The target is a nuclear transport factor 2 family protein from bacteria of the Terrabacteria group. Its binding site is largely helical, with contributions from strands and loops, and mixes charged, polar and hydrophobic side chains.

Target sequence: MDVVEQIRERTEAMWEVYNSHDADALAAFYEPSYWTTEEEEVRANMRPFRNFGISIRPEETSPPTEIAPGQWEIRQTGHFPLGSVKLVFIWQEFDGVWLLIHTDAE

Starting antibody Fv: VH: EVQLVESGGGLVQPGGSLRLSCAASGFTFSKSVMSWVRQAPGKGLEWVSLIAIYDFTLYADSVKGRFIISRDNSKNTLYLQMNSLRAEDTAVYYCARVTSHWVFDVWGQGTTVTVSS VL: DIQLTQSPSFLSASVGDRVTITCRASQGIDDELAWYQQKPGKAPKLLIYGASTLQSGVPSRFSGSGSGTEFKLTISSLQPEDFATYYCQQSYEITPLTFGQGTRLEIK

Predicted structure:
Amino acid sequence: MDVVEQIRERTEAMWEVYNSHDADALAAFYEPSYWTTEEEEVRANMRPFRNFGISIRPEETSPPTEIAPGQWEIRQTGHFPLGSVKLVFIWQEFDGVWLLIHTDAE
Amino acid sequence: EVQLVESGGGLVQPGGSLRLSCAASGFTFSKSVMSWVRQAPGKGLEWVSLIAIYDFTLYADSVKGRFIISRDNSKNTLYLQMNSLRAEDTAVYYCARVTSHWVFDVWGQGTTVTVSS
Amino acid sequence: DIQLTQSPSFLSASVGDRVTITCRASQGIDDELAWYQQKPGKAPKLLIYGASTLQSGVPSRFSGSGSGTEFKLTISSLQPEDFATYYCQQSYEITPLTFGQGTRLEIK
Repeated sequence: MDVVEQIRERTEAMWEVYNSHDADALAAFYEPSYWTTEEEEVRANMRPFRNFGISIRPEETSPPTEIAPGQWEIRQTGHFPLGSVKLVFIWQEFDGVWLLIHTDAE
Repeated sequence: EVQLVESGGGLVQPGGSLRLSCAASGFTFSKSVMSWVRQAPGKGLEWVSLIAIYDFTLYADSVKGRFIISRDNSKNTLYLQMNSLRAEDTAVYYCARVTSHWVFDVWGQGTTVTVSS
Repeated sequence: DIQLTQSPSFLSASVGDRVTITCRASQGIDDELAWYQQKPGKAPKLLIYGASTLQSGVPSRFSGSGSGTEFKLTISSLQPEDFATYYCQQSYEITPLTFGQGTRLEIK
């Protein structure tokens, strides 16, 4: 499977976990030191979706692209009943596993 | 360090409007859940509104339809547009950061709003 | 809405005393309770979250306990700087988040 398809599959798996509203399970998709910096805000922002039973439906808006050696960016729009958000994810492979090293909401 | 500074308070007549601002520094504002909490003179704390990163907003029933919370991530600024103001809206308004436990770990010093004829 | 009722509303105590403030919720809220300290003219300060977890930088003489509907804030040996108003806050329901009415702690 090429890297583009690996990134798409990994991102889809991440969304399945996010939409289960399980922040502990979501940690496995983050590079550990990056998770330490992001955990607080991820948990805070997930709370309303968990409370109201809302799932985010991703739509790819830019394909996975290598922006630096070994670092791959994918852009999506996350849709939910009351709106949408533009999202940026940067993935890097560590010991055969793709992990998030950057996330942003635009 | 982490700071929140409110501004925009003042004296306004009933039915008037006022816009509060909260300048944030020392943390990643764009990824944070932010809130307004108020305290009427000699009274306790009352949650007013909050906003999460997806412009996901929640309001107390007492302000719903009259107050609008918003944020400008490029300016690290939280806003509260207050319309159709009533005497019972008289309070010190605090800007606060919301943690993963949905408690308020950082507070500004507040800005005073007085609604009086 | 979840009501939080604090007792006592007012407490007079001496430096060195052990004091306990109670917060009762109108329904079960698991451990989703926080405590704040507020001095006159100042913003509130977070002391405890998750019923019993001490916020970073808060002196160890503060402790929290309880679960379900009854929670307590304890100050083991009162210091001069502890005279303030104390509020509990629940986060079990997030619309609205609610606070107790406050407990004013004064020097005897």

Residues are numbered sequentially along each chain, not by an antibody scheme. All structures and outcomes here are computed predictions, and none is an experimental measurement. Each round is compared with the parent, the best design so far.

Round 1 changes heavy-chain Tyr54 to Phe and light-chain Glu32 to Asp, and the modelled interface deteriorates sharply. In the parent, the tyrosine rests against target Val85 and Ala105, while the glutamate forms a salt bridge with target Arg47. One change removes a hydroxyl and the other shortens an acidic side chain. The variant cannot be placed reliably, and the two effects cannot be separated.

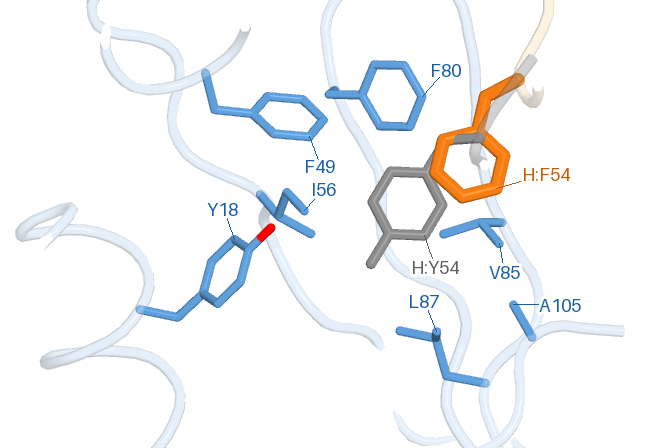
Heavy-chain Tyr54 to Phe near target Phe49, Val85 and Ala105, with the old side chain gray, the new one orange and target residues blue. Dashes in these pictures mark polar contacts in a single prediction; some don't hold up in repeat predictions, and the text doesn't count them.

Round 2 pairs heavy-chain Ser32 to Arg with light-chain Ile94 to Asn, and is far inferior by the score. The serine only grazes target Glu41, whereas the isoleucine lies against target Arg47 and Asn51. A polar amide may replace that packing poorly, but there is no dependable pose to inspect.

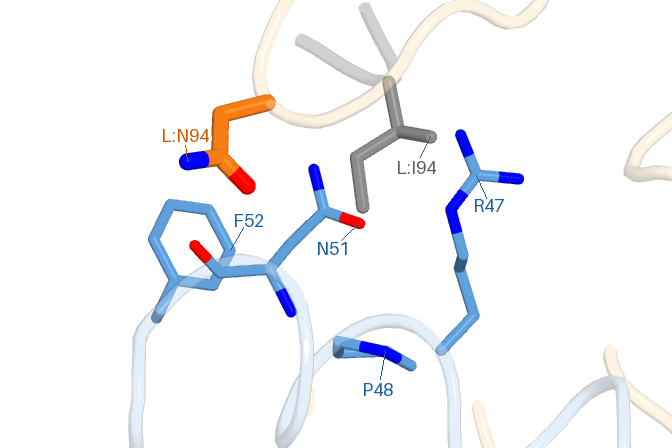
Light-chain Ile94 to Asn, overlaid on the parent's pose beside target Arg47 and Asn51.

In round 3, heavy-chain Ser32 to Arg alone is predicted to destabilize the complex greatly. Although target Glu41 offers an opposite charge nearby, no convincing binding arrangement emerges. Arginine may simply be too large here, and it could account for the previous loss by itself.

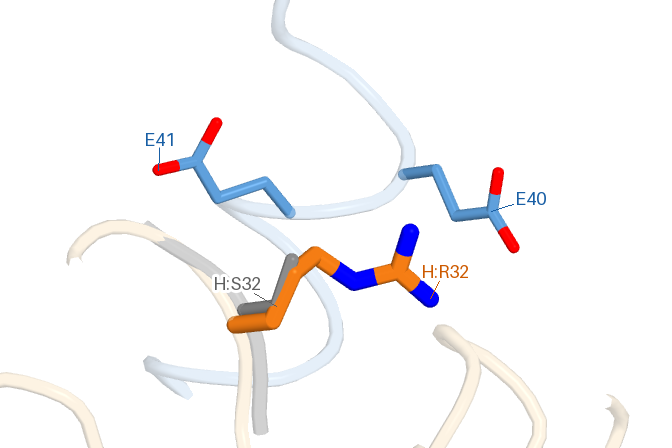
Heavy-chain Ser32 to Arg with target Glu40 and Glu41.

Round 4 changes heavy-chain Ser100 to Thr, and the modelled interface deteriorates badly. Serine hydrogen-bonds to target Glu40 through both backbone and side chain, and touches target Arg43. Threonine keeps a hydroxyl, but its extra methyl may disturb that geometry; the variant's placement is too uncertain to tell.

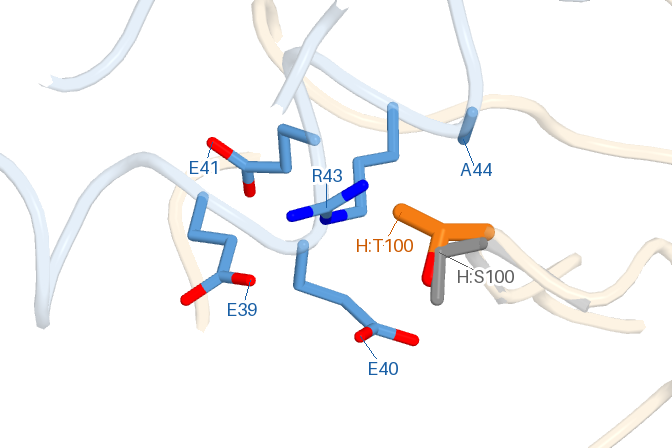
Heavy-chain Ser100 to Thr, overlaid on the parent's pose near target Glu40 and Arg43.

Round 5, heavy-chain Ile53 to Thr, is much inferior by the score. Isoleucine packs against target Asn45 and hydrogen-bonds to it through the backbone. No trustworthy pose remains, which suggests that the larger, nonpolar side chain helps seat this loop.

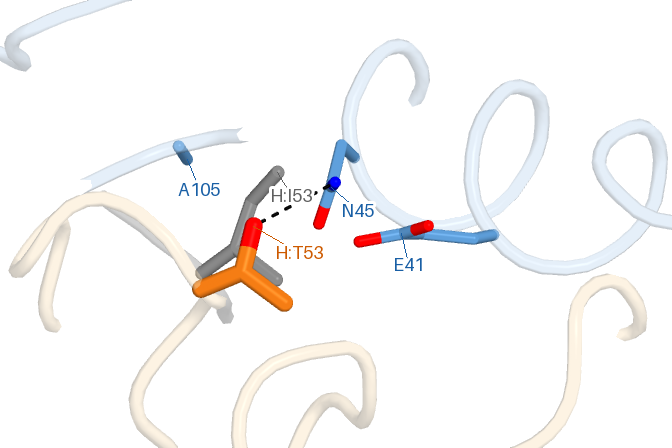
Heavy-chain Ile53 to Thr with target Glu41, Asn45 and Ala105.

Round 6 changes heavy-chain Lys31 to His and is predicted to destabilize the complex severely. Lysine forms a salt bridge with target Glu38, lies along Glu41, and hydrogen-bonds to Tyr34 and the backbone of Thr103. Its own backbone bonds to target Asn45. Histidine, shorter and mostly neutral, probably cannot sustain this network, and the variant has no clear placement.

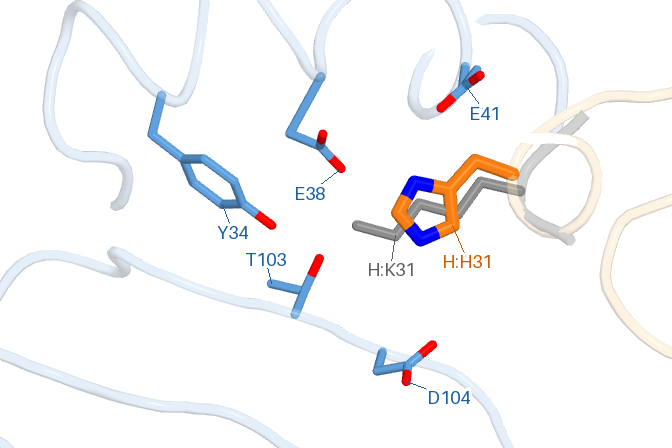
Heavy-chain Lys31 to His, overlaid on the parent's pose among target Tyr34, Glu38 and Thr103.

Round 7 combines heavy-chain Ser100 to Glu with light-chain Ile94 to His, and the modelled interface deteriorates steeply. Glutamate would put negative charge beside target Glu40, while histidine would replace aliphatic packing at target Arg47 with a polar ring. Without a reliable pose, either remains a possible cause.

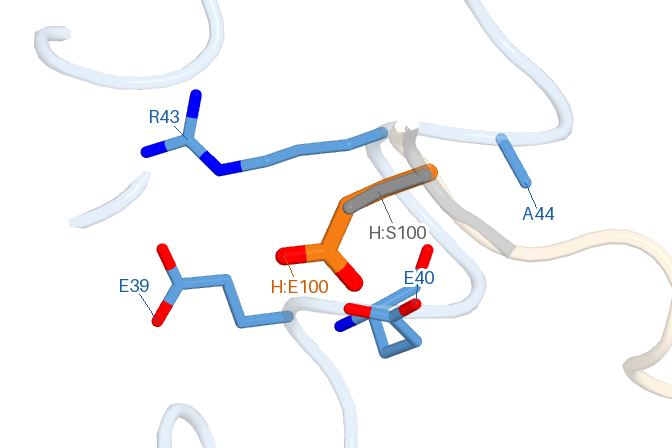
Heavy-chain Ser100 to Glu, overlaid on the parent's pose near target Glu40 and Arg43.

Round 8 changes heavy-chain Ala52 to Thr and light-chain Ile94 to Val, a pair far inferior by the score. The first adds bulk where alanine just brushes target Asn45, and the second trims a side chain touching target Arg47 and Asn51. The resulting pose is uncertain, and neither change is isolated. The starting design remains the parent.

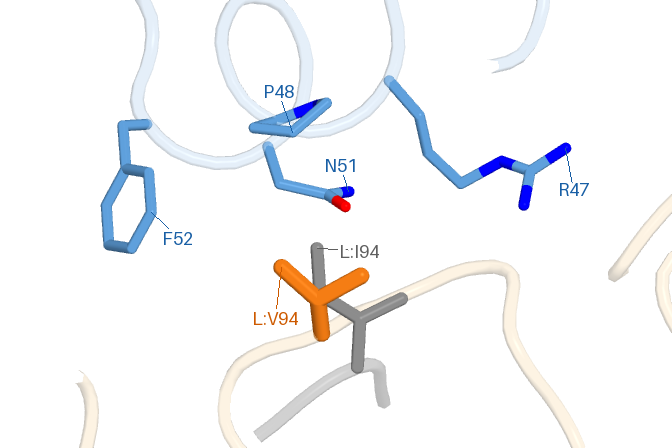
Light-chain Ile94 to Val with target Arg47, Pro48 and Asn51.

Round 9 changes heavy-chain Trp102 to Tyr, and the modelled interface improves greatly. Both residues hydrogen-bond to the backbone of target Ala44, but packing shifts from target Arg47 and Pro48 to Ala44 and Arg47. Elsewhere, heavy-chain Ile53 gains contact with target Ala105, and heavy-chain Tyr54 with target Ile56. The smaller ring may let the antibody settle more closely while preserving the hydrogen bond. This variant becomes the parent.

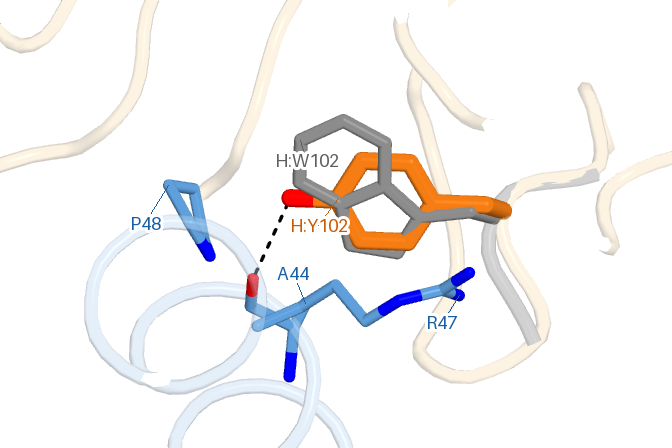
Heavy-chain Trp102 to Tyr with target Ala44, Arg47 and Pro48.

In round 10, heavy-chain Ser100 to Asp is predicted to destabilize the complex strongly. Aspartate touches target Glu40, Arg43 and Ala44, but loses serine's hydrogen bonds to Glu40 and brings a like charge close to it. Trading a hydrogen-bond donor for a repelling carboxylate plausibly explains the loss.

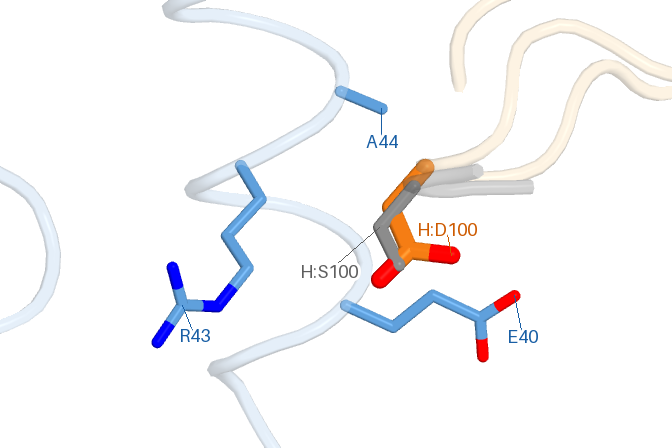
Heavy-chain Ser100 to Asp with target Glu40, Arg43 and Ala44.

Round 11 changes heavy-chain Tyr54 to Phe alone, and is superior by the score. The parent's tyrosine now sits among target Phe49, Ile56, Phe80 and Val85. Phenylalanine keeps these neighbours and adds target Leu87, while heavy-chain Ile53 reaches target Phe49. Such hydrophobic surroundings probably suit a ring without a hydroxyl. The change is kept. Its different fate in round 1 could reflect the accompanying light-chain Asp32 or the earlier parent.

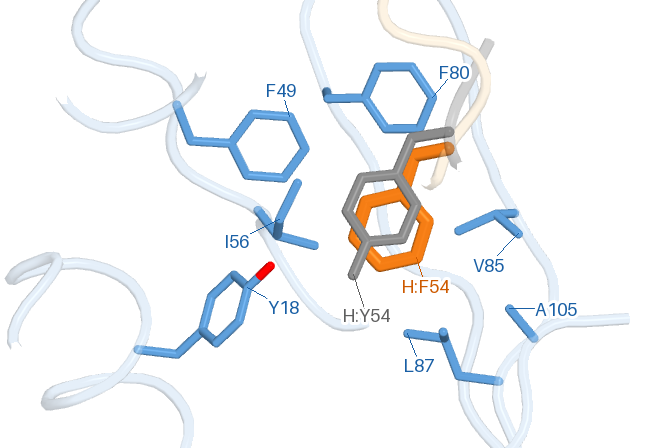
Heavy-chain Tyr54 to Phe among target Phe49, Ile56, Phe80, Val85 and Leu87.

Round 12 brings together heavy-chain Val103 to Thr and light-chain Glu32 to Lys, and is predicted to stabilize the complex. Neither valine nor threonine contacts the target consistently. The glutamate by now only skims target Arg47, and lysine finds no lasting partner on the target. The contacts do not explain the gain, and neither change can take sole credit. Both are carried forward.

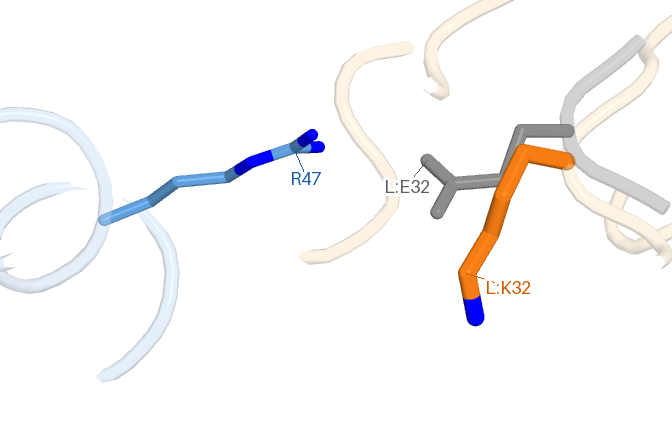
Light-chain Glu32 to Lys with target Arg47.

Round 13 changes heavy-chain Lys31 to Asn and heavy-chain Thr99 to Asn; the modelled interface deteriorates drastically. Threonine makes only glancing contact with target Glu40 and Ala44, whereas lysine ties together target Tyr34, Glu38 and Thr103. Losing lysine's reach and charge is a plausible cause, but the changes come together and give no credible pose.

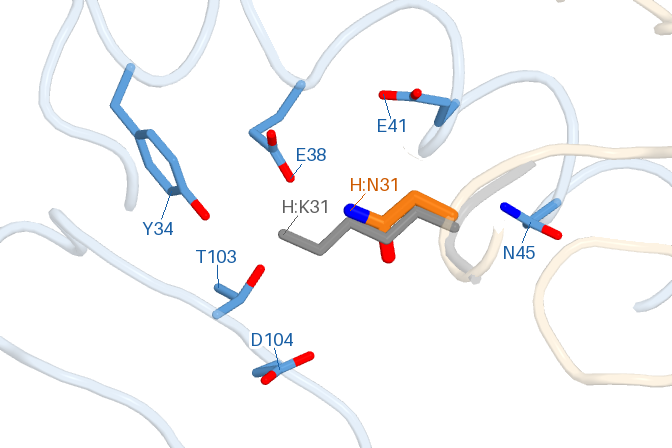
Heavy-chain Lys31 to Asn, overlaid on the parent's pose among target Tyr34, Glu38 and Thr103.

Round 14, heavy-chain Phe56 to Trp, is far inferior by the score. Phenylalanine nestles against target Pro48, Phe49, Phe52 and Ile54. Tryptophan retains these and also reaches target Phe80 and Leu82, so the contacts alone do not explain the loss. The larger ring may strain the fit.

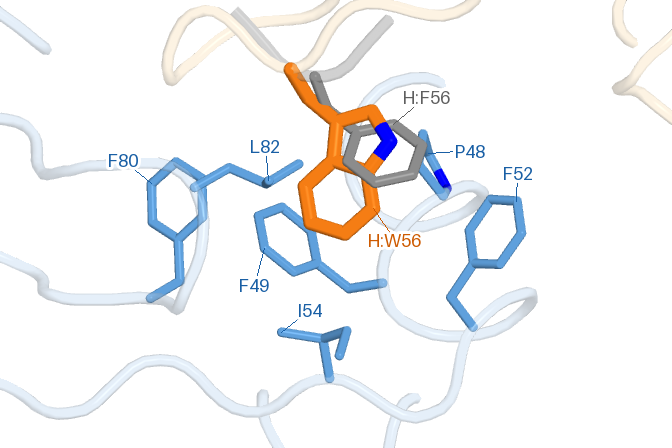
Heavy-chain Phe56 to Trp among target Phe49, Phe52, Phe80 and Leu82.

Round 15 changes light-chain Tyr92 to Arg and leaves the modelled interface essentially unchanged. Either residue hydrogen-bonds to target Arg47 through its backbone, which probably explains why such different side chains are tolerated. The parent keeps tyrosine.

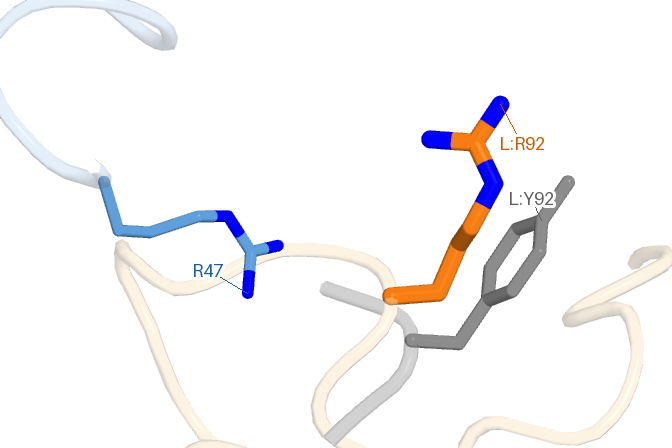
Light-chain Tyr92 to Arg with target Arg47.

Round 16 pairs heavy-chain Ser32 to Pro with heavy-chain Ser100 to Thr, and is predicted to destabilize the complex greatly. Proline makes fuller contact with target Glu41 than serine does. Threonine still touches target Glu40, but the hydrogen bonds to it and the contact with target Arg43 disappear. That loss fits round 4, although proline's backbone constraint may also contribute.

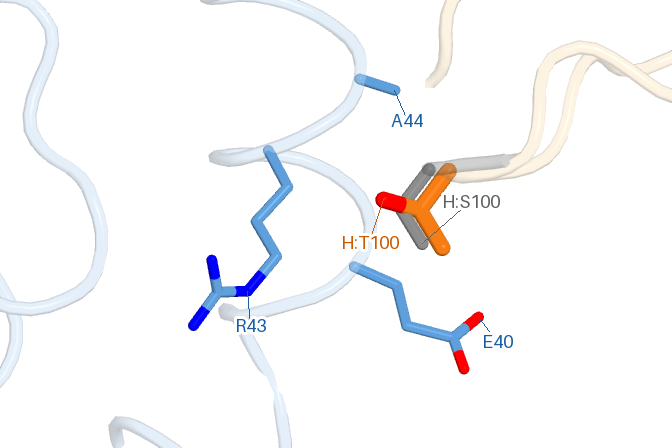
Heavy-chain Ser100 to Thr with target Glu40, Arg43 and Ala44.

The best design is the one from round 12, far superior to the start by the score and with a confidently predicted interface. It carries heavy-chain Tyr54 to Phe, Trp102 to Tyr and Val103 to Thr, plus light-chain Glu32 to Lys.

Final sequence: VH: EVQLVESGGGLVQPGGSLRLSCAASGFTFSKSVMSWVRQAPGKGLEWVSLIAIFDFTLYADSVKGRFIISRDNSKNTLYLQMNSLRAEDTAVYYCARVTSHYTFDVWGQGTTVTVSS VL: DIQLTQSPSFLSASVGDRVTITCRASQGIDDKLAWYQQKPGKAPKLLIYGASTLQSGVPSRFSGSGSGTEFKLTISSLQPEDFATYYCQQSYEITPLTFGQGTRLEIK

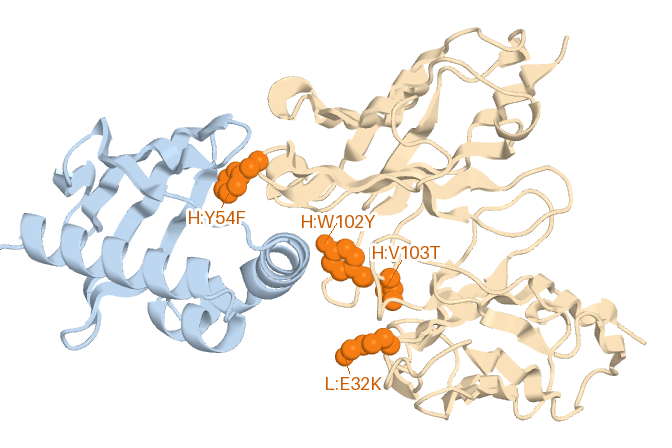
The final complex, with the target pale blue, the binder pale orange and side chains that differ from the start as orange spheres.

The predictions favor a binder that joins precise polar contacts to well-sized aromatic packing. On the target's acidic side, they favor a long, positive heavy-chain Lys31 for target Glu38, Tyr34 and Thr103, and a small hydrogen-bond donor, heavy-chain Ser100, for target Glu40. For the hydrophobic surface around target Phe49, they favor nonpolar heavy-chain Ile53, Phe54 and Phe56. Heavy-chain Tyr102 suits target Ala44 and Arg47, while the backbones of light-chain Ser91 and Tyr92 hydrogen-bond to that arginine. Light-chain Ile94 packs there too, though it is never changed alone.

In the heavy chain, the predictions disfavor an acid or threonine at position 100, replacing Lys31, arginine at 32, threonine at 53, and tryptophan at 56 or 102. A larger ring or a wider set of contacts does not by itself give a better modelled interface.